Side-chain swaps in a minibinder against a Runella META domain-containing protein

The site on this META domain-containing protein from Runella posed a mixed chemical problem. Its strands displayed nonpolar side chains among charged and polar ones, while a glycine-rich loop offered mostly bare backbone. A helical minibinder of 77 residues had to fit both kinds of surface.

Target sequence: MMQTMKIQGLIFALLIGVLGCKKKDVSTQMDRAWIMKQAVHIPQGGGGRTKVYERGQAGNLFNYDGFLLDLSNQNALQFTDIGQGGDRFDFTGKWRVDQNVRLVLFELNPEPTCSEGVDCAKEGIQFFIDKISDTELKINRLYVSDKTGNTVNEYTLIPK

Starting binder: SILKEIKNDLKEIEKILSRRIDQVFAEGEAAEASGEATEESKEEDADELTFLFKLLVATRELMSIVLRLIKIEEANQ

Computed backbone of the complex, before any changes:
Amino acid sequence: MMQTMKIQGLIFALLIGVLGCKKKDVSTQMDRAWIMKQAVHIPQGGGGRTKVYERGQAGNLFNYDGFLLDLSNQNALQFTDIGQGGDRFDFTGKWRVDQNVRLVLFELNPEPTCSEGVDCAKEGIQFFIDKISDTELKINRLYVSDKTGNTVNEYTLIPK
Amino acid sequence: SILKEIKNDLKEIEKILSRRIDQVFAEGEAAEASGEATEESKEEDADELTFLFKLLVATRELMSIVLRLIKIEEANQ
């Protein structure tokens, strides 16, 4: 009887955990300021996957210390993107999450530039949400970034 | 060359994935607007989108590798 109740409780907790993760509102988990922990670039001109930044490490190829994704207010986004040579690109605007899968930064000021064939004034800057928890946000940039030398970027972010 | 054919195929795969992603989002929005969306259909759409985005990321990683191999091939000519 006692072992049966422990096993049933464990199975129930596992089921709730799986269903809870699938149904949790991602935008509620994301509504804070995020800074870069790790950045990986996938150059579209060759060279393969490269870790370009780890917070707290010396010798980083890109200085993402100033990167900011401030999602604490959906109507008052503050986004600081980092480019080659430490170039800093500051945006204000709005953000939304589509179907718990895609983060969209839109109505950006100034207007962002994007890869050829993408109208960033209309499409915004978009990310696939790979993982979200209270301590970590992993996103993949959906469009090639011209700011980083035509790379597709993977970001591991932590709360500010 | 075979590598350039593979590059062109990966470009086409990227376009197909991007168009399907857009289609799933558009159909989901239409289903919400018409009241036809269910919790099950929303979960199925999210699972499909997750799969499609992971394939898109993988396709881009393969493209990066293939472009490097093309550069090596051209350097040996």

The structures were computed, so every effect on binding is a prediction, not a measurement. Each round was built on and compared with the reference, the best design so far, and its swaps were carried forward only if predicted binding became stronger.

1. The swaps Gly28→Asn, Lys54→Met and Arg60→Ser were made together. In the binder's first helix, Gly28 had grazed target Gln99. In its second, Lys54 had rested on target Phe128, while Arg60 touched target Val152 and hydrogen-bonded to the Leu142 backbone. Predicted binding was weaker. The variant could not be placed reliably, and no single swap could be blamed.

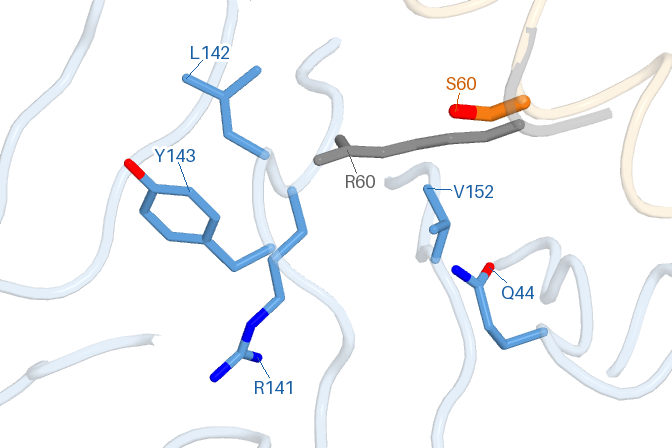
Arg60→Ser, with the old side chain in gray, the new one in orange, and target residues including Leu142 and Val152 in blue. These views use one predicted model apiece and draw its polar contacts as dashes; the description keeps to bonds found in a majority of the models.

2. Ser64→Asn changed a second-helix residue that hydrogen-bonded to the target's loop backbone at Pro43 and Gly48. Predicted binding stayed about the same, so serine remained. Asparagine bonded to the backbone of target Pro43, Gly45 and Gly46 and leaned on Gly46, while binder Val57 lost contact with target Asn140. One small polar side chain apparently could stand in for another.

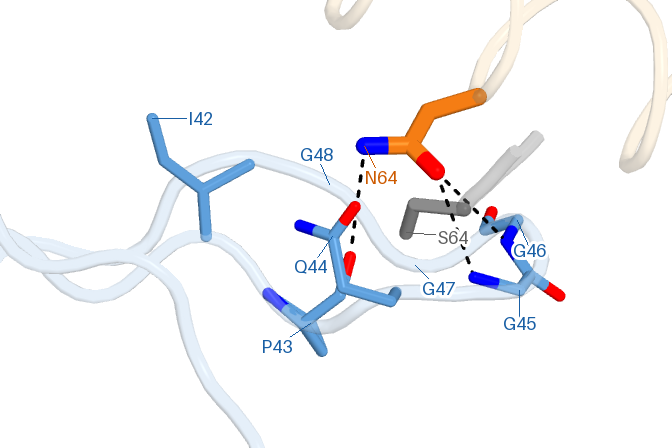
Ser64→Asn beside target residues Ile42 through Gly48.

3. Arg60→Pro replaced the arginine that reached target Leu142 and Val152. The result was far weaker predicted binding, with no dependable pose. Proline lacks the backbone NH that a helix uses for hydrogen bonding, so it probably distorted the helix carrying most of the interface.

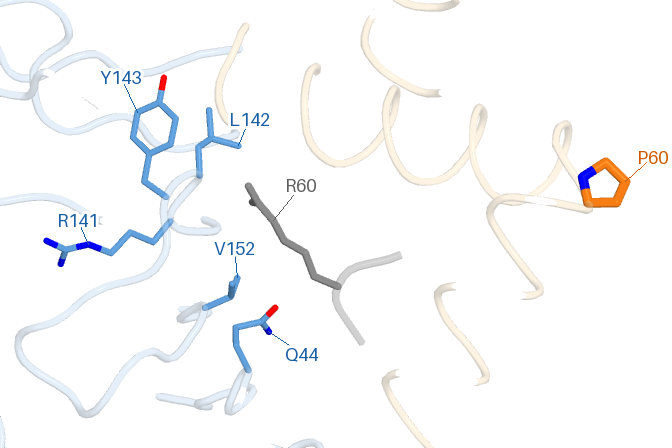
Arg60→Pro laid onto the reference pose, near target Leu142 and Val152.

4. Lys54→Met, Arg60→Glu and Arg68→Glu altered the second helix where it met, respectively, target Phe128, the Leu142 and Val152 patch, and Gly46. Binding was predicted to be weaker, and the new contacts were uncertain. The marked shift toward negative charge may have mattered, but the swaps could not be judged separately.

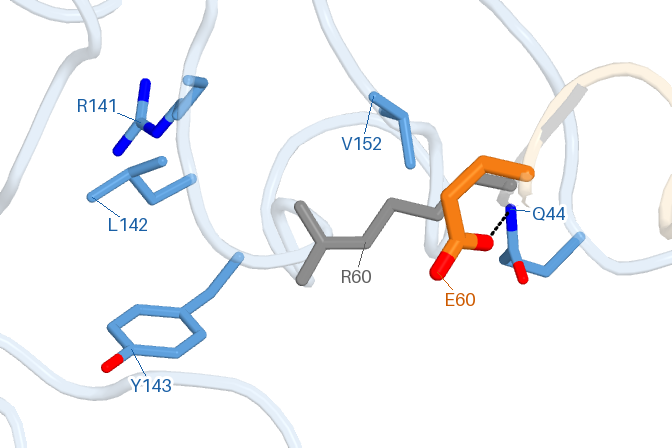
Arg60→Glu with target Arg141, Leu142 and Val152.

5. Glu61→Leu exchanged a second-helix glutamate that lay against target Ile42 and formed a salt bridge with target Arg49. There was little change in predicted binding, and the reference stood. Leucine settled against target Gly48 instead. The salt bridge was perhaps worth little, as is common when water competes for the charges.

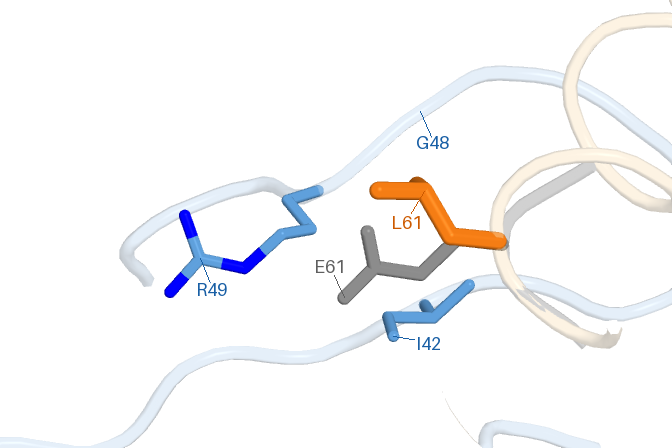
Glu61→Leu among target Ile42, Gly48 and Arg49.

6. Ser64→Ile put a branched hydrocarbon in place of the serine bonded to the backbone of target Pro43 and Gly48. Predicted binding weakened, and no clear arrangement emerged. Isoleucine's side chain cannot form hydrogen bonds, so it plausibly left the loop's peptide groups without a partner.

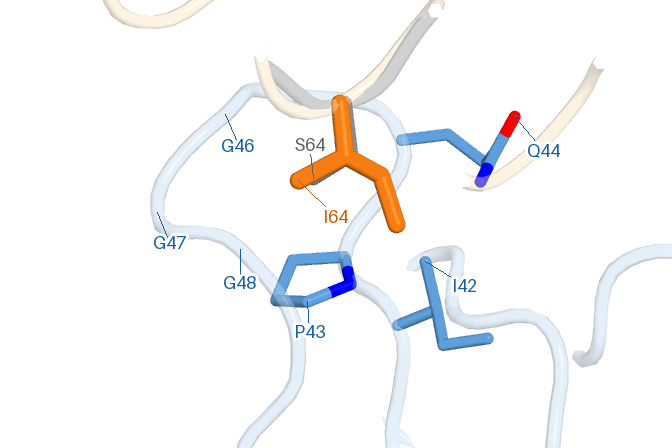
Ser64→Ile superimposed on the reference pose, beside target Pro43 and Gly48.

7. Leu49→Phe enlarged a second-helix residue nestled against target Gln99 and Val101. This gave weaker predicted binding. Without a trustworthy pose the cause remained open, although a rigid ring may not have fitted the space that leucine occupied.

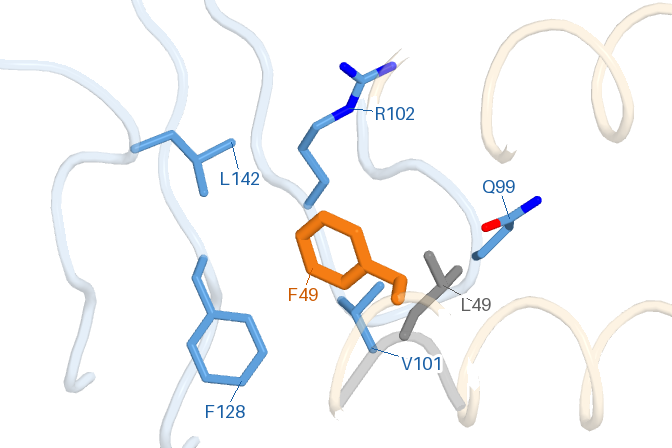
Leu49→Phe near target Gln99, Val101 and Phe128.

8. Ala46→Tyr, Ser64→Asn and Arg68→Phe were combined in the second helix. Ala46 had brushed target Gln99 and Val101, Ser64 had bonded to the loop backbone, and Arg68 had lain on target Gly46. Predicted binding came out weaker, with the binder's placement unresolved. Since Asn64 alone had been tolerated, suspicion fell on the added aromatic rings, though neither was tested alone.

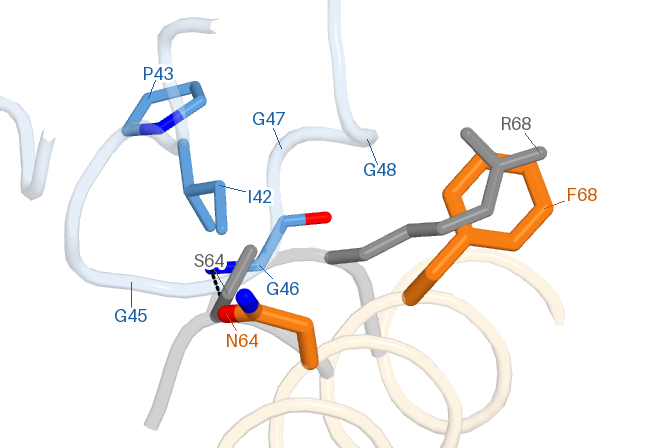
Ser64→Asn and Arg68→Phe along target Pro43 and Gly45 through Gly48.

9. Gly28→Ala added a methyl group where the first helix only skimmed target Gln99. Predicted binding was far stronger, and this variant became the reference. Alanine packed against Gln99, and it probably also steadied the helix, since it favors that conformation much more than glycine does. The gain came even though binder Glu29 now sat near the like charge of target Asp98.

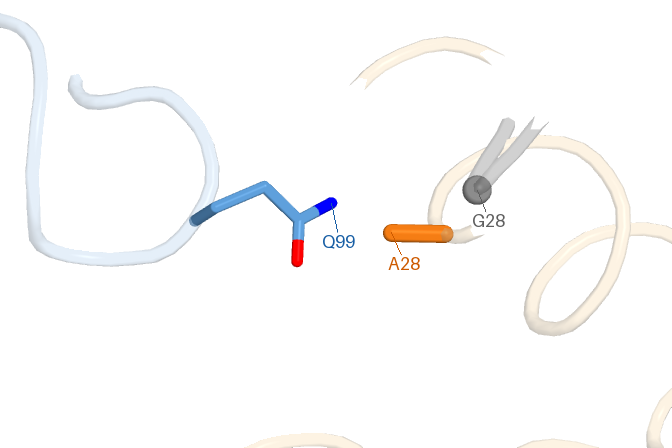
Gly28→Ala opposite target Gln99.

10. Phe53→Lys replaced a second-helix ring seated on target Val101, Phe128 and Leu142. Far weaker predicted binding followed, and no reliable complex was obtained. Lysine likely covered this nonpolar patch poorly, and burying its charge there would have meant a costly loss of surrounding water.

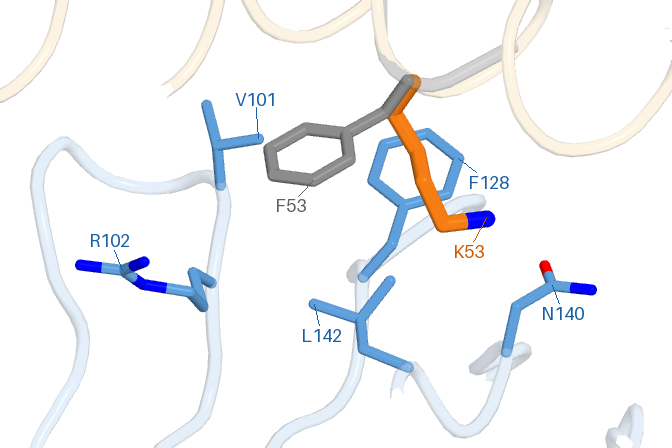
Phe53→Lys laid onto the reference pose, facing target Val101, Phe128 and Leu142.

11. Arg68→Gly removed a side chain that, in the current reference, lay along target Gly46 and Gly47 and hydrogen-bonded to the Gly47 backbone. Predicted binding became far stronger, so Gly68 joined Ala28 in the reference. Glycine made only glancing contact with those loop residues, so the contacts did not explain the gain. Possibly a long side chain had crowded the loop.

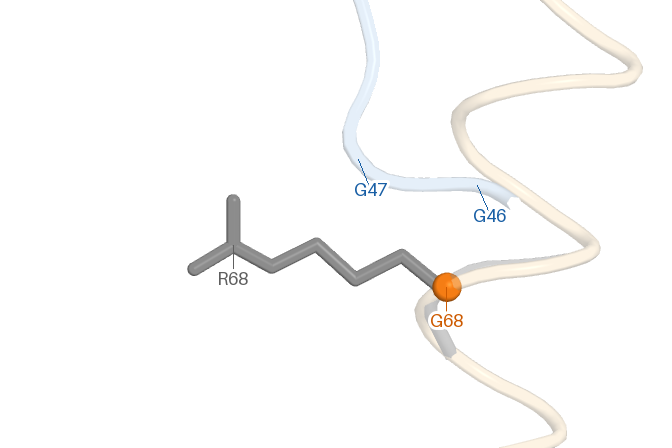
Arg68→Gly beside target Gly46 and Gly47, with the old binder laid onto the new pose.

12. Ser64→Ala deleted the hydroxyl that bonded to the backbone of target Pro43 and Gly48; the serine's own backbone had also bonded to target Gly47. Binding was predicted to be far weaker. Alanine made none of these bonds and merely grazed target Ile42, Pro43, Gly46 and Gly47. Taken with asparagine and isoleucine, this suggested that hydrogen bonding mattered more here than size.

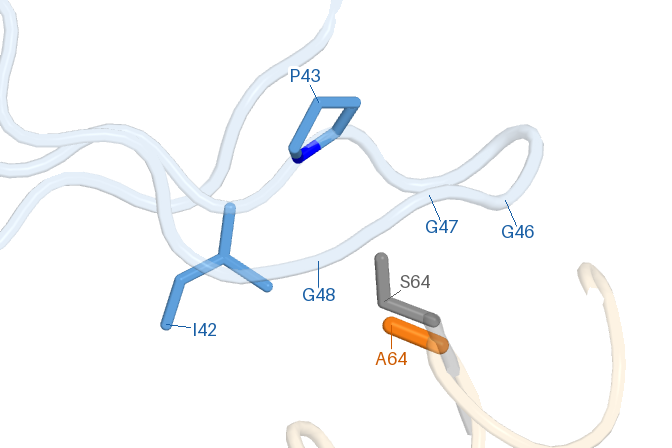
Ser64→Ala with target Pro43, Gly47 and Gly48.

13. Phe25→Trp, Glu32→Gly and Phe51→Asn came together. In the first helix, Phe25 had covered target Asp98, Gln99, Val101 and Arg102, and Glu32 had hydrogen-bonded to Gln99. Phe51, in the second, had no lasting target contact. The combination made predicted binding far weaker. Tryptophan kept the ring's partners except Val101, neither Gly32 nor Asn51 steadily engaged the target, and binder Ala28 lost its packing on Gln99. The first helix may have loosened, but no swap was isolated as the cause.

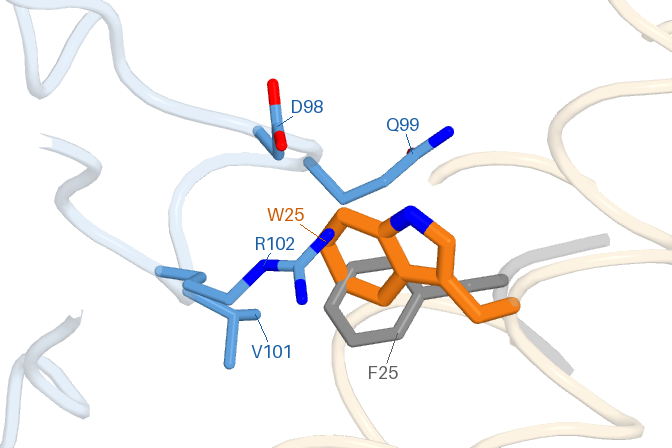
Phe25→Trp against target Asp98, Gln99, Val101 and Arg102.

14. Phe25→His changed only the ring lying across target Asp98, Gln99, Val101 and Arg102. Predicted binding was far weaker. Histidine hydrogen-bonded to Gln99 and touched Arg102, but the binder shifted: its Glu32, Phe53 and Lys54 lost their respective contacts with target Gln99, Val101 and Phe128. Phenylalanine's shape and nonpolar face seemed to help position both helices, a role that a new hydrogen bond did not replace.

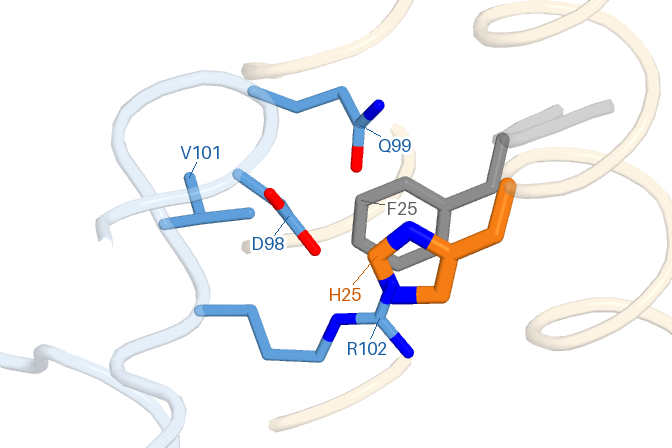
Phe25→His among target Asp98, Gln99, Val101 and Arg102.

15. Val57→Leu, Arg60→Ile and Leu67→Ile ran along the second helix. Val57 had touched target Asn140, Arg60 had bonded to the backbone of target Leu142, and Leu67 had rested on target Gly45. Predicted binding was stronger, and all three swaps entered the reference. Leu57 reached target Phe128 as well as Asn140, Ile60 sat on Val152, and Ile67 spanned Gly45 and Gly46. Broader nonpolar packing apparently outweighed losing both the arginine's hydrogen bond and the salt bridge from binder Glu61 to target Arg49. The credit belonged to the set as a whole.

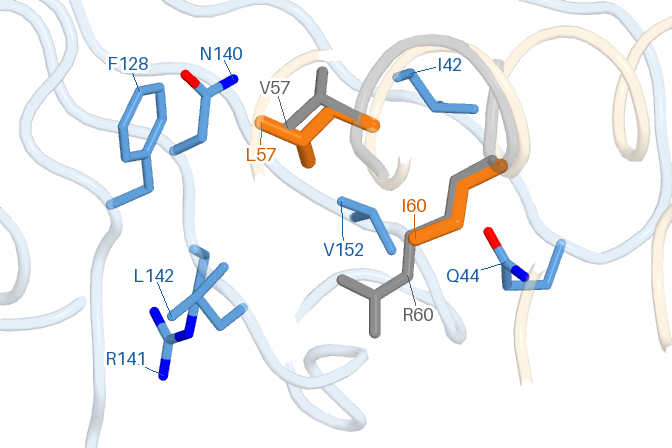
Arg60→Ile and Val57→Leu near target Phe128, Asn140, Leu142 and Val152.

16. Glu61→Phe replaced the glutamate that still leaned on target Arg49. Predicted binding turned far weaker, and the pose was uncertain. Because leucine had been tolerated here in an earlier reference, the ring's bulk was a likelier cause than the loss of charge.

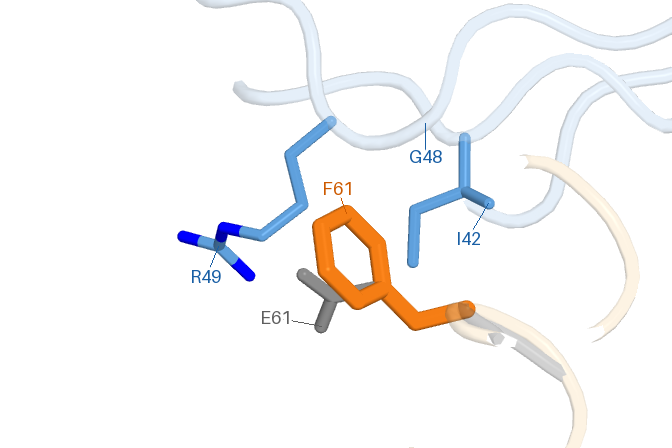
Glu61→Phe superimposed on the reference pose, near target Ile42, Gly48 and Arg49.

17. Phe53→Tyr added a hydroxyl to the ring resting on target Phe128 and Leu142. Predicted binding was essentially unchanged, and phenylalanine was kept. Tyrosine preserved that packing and hydrogen-bonded to target Arg102. The ring presumably did the main work, with the new bond only repaying the cost of taking the hydroxyl out of water.

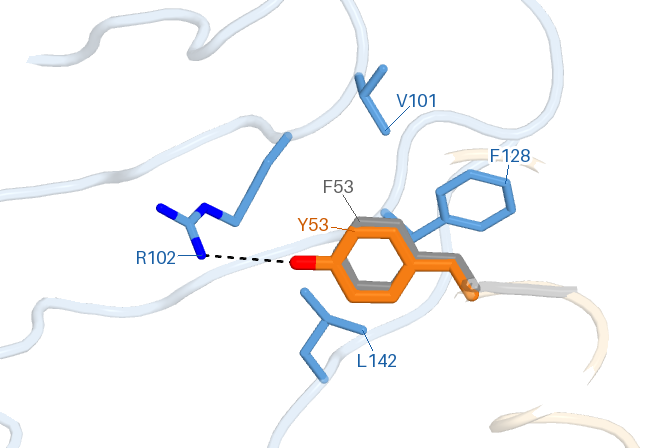
Phe53→Tyr with target Arg102, Phe128 and Leu142.

The best design overall came from round 15 and carried Gly28→Ala, Val57→Leu, Arg60→Ile, Leu67→Ile and Arg68→Gly. Its predicted binding was far stronger than the starting binder's, and its interface was modelled with confidence.

Final binder: SILKEIKNDLKEIEKILSRRIDQVFAEAEAAEASGEATEESKEEDADELTFLFKLLLATIELMSIVIGLIKIEEANQ

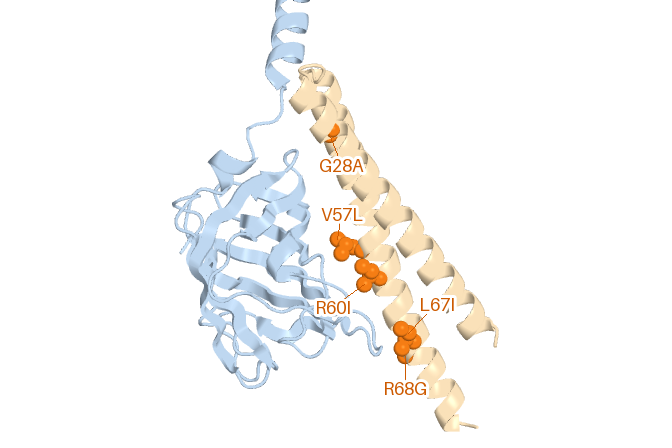
The final complex, with the target in pale blue, the binder in pale orange, and side chains that differ from the start as orange spheres.

On the target's strands and the loop residues beside them, the predictions favored closely fitted nonpolar side chains: binder Phe25, Ala28 and Leu49 around target Gln99, and phenylalanine or tyrosine at 53 against target Phe128 and Leu142. Binder Leu57, Ile60 and Ile67 were favored as a group. Salt bridges from binder Asp47 to target Lys23 and from binder Lys54 to target Asp130 appeared in the final model, though their value was not isolated.

At the glycine-rich loop, the predictions favored a small hydrogen-bonding side chain at binder position 64 and glycine over arginine at 68, with binder Lys71 also bonding to the target backbone. They argued against histidine at 25, phenylalanine at 49 or 61, lysine at 53, proline at 60 and nonpolar side chains at 64.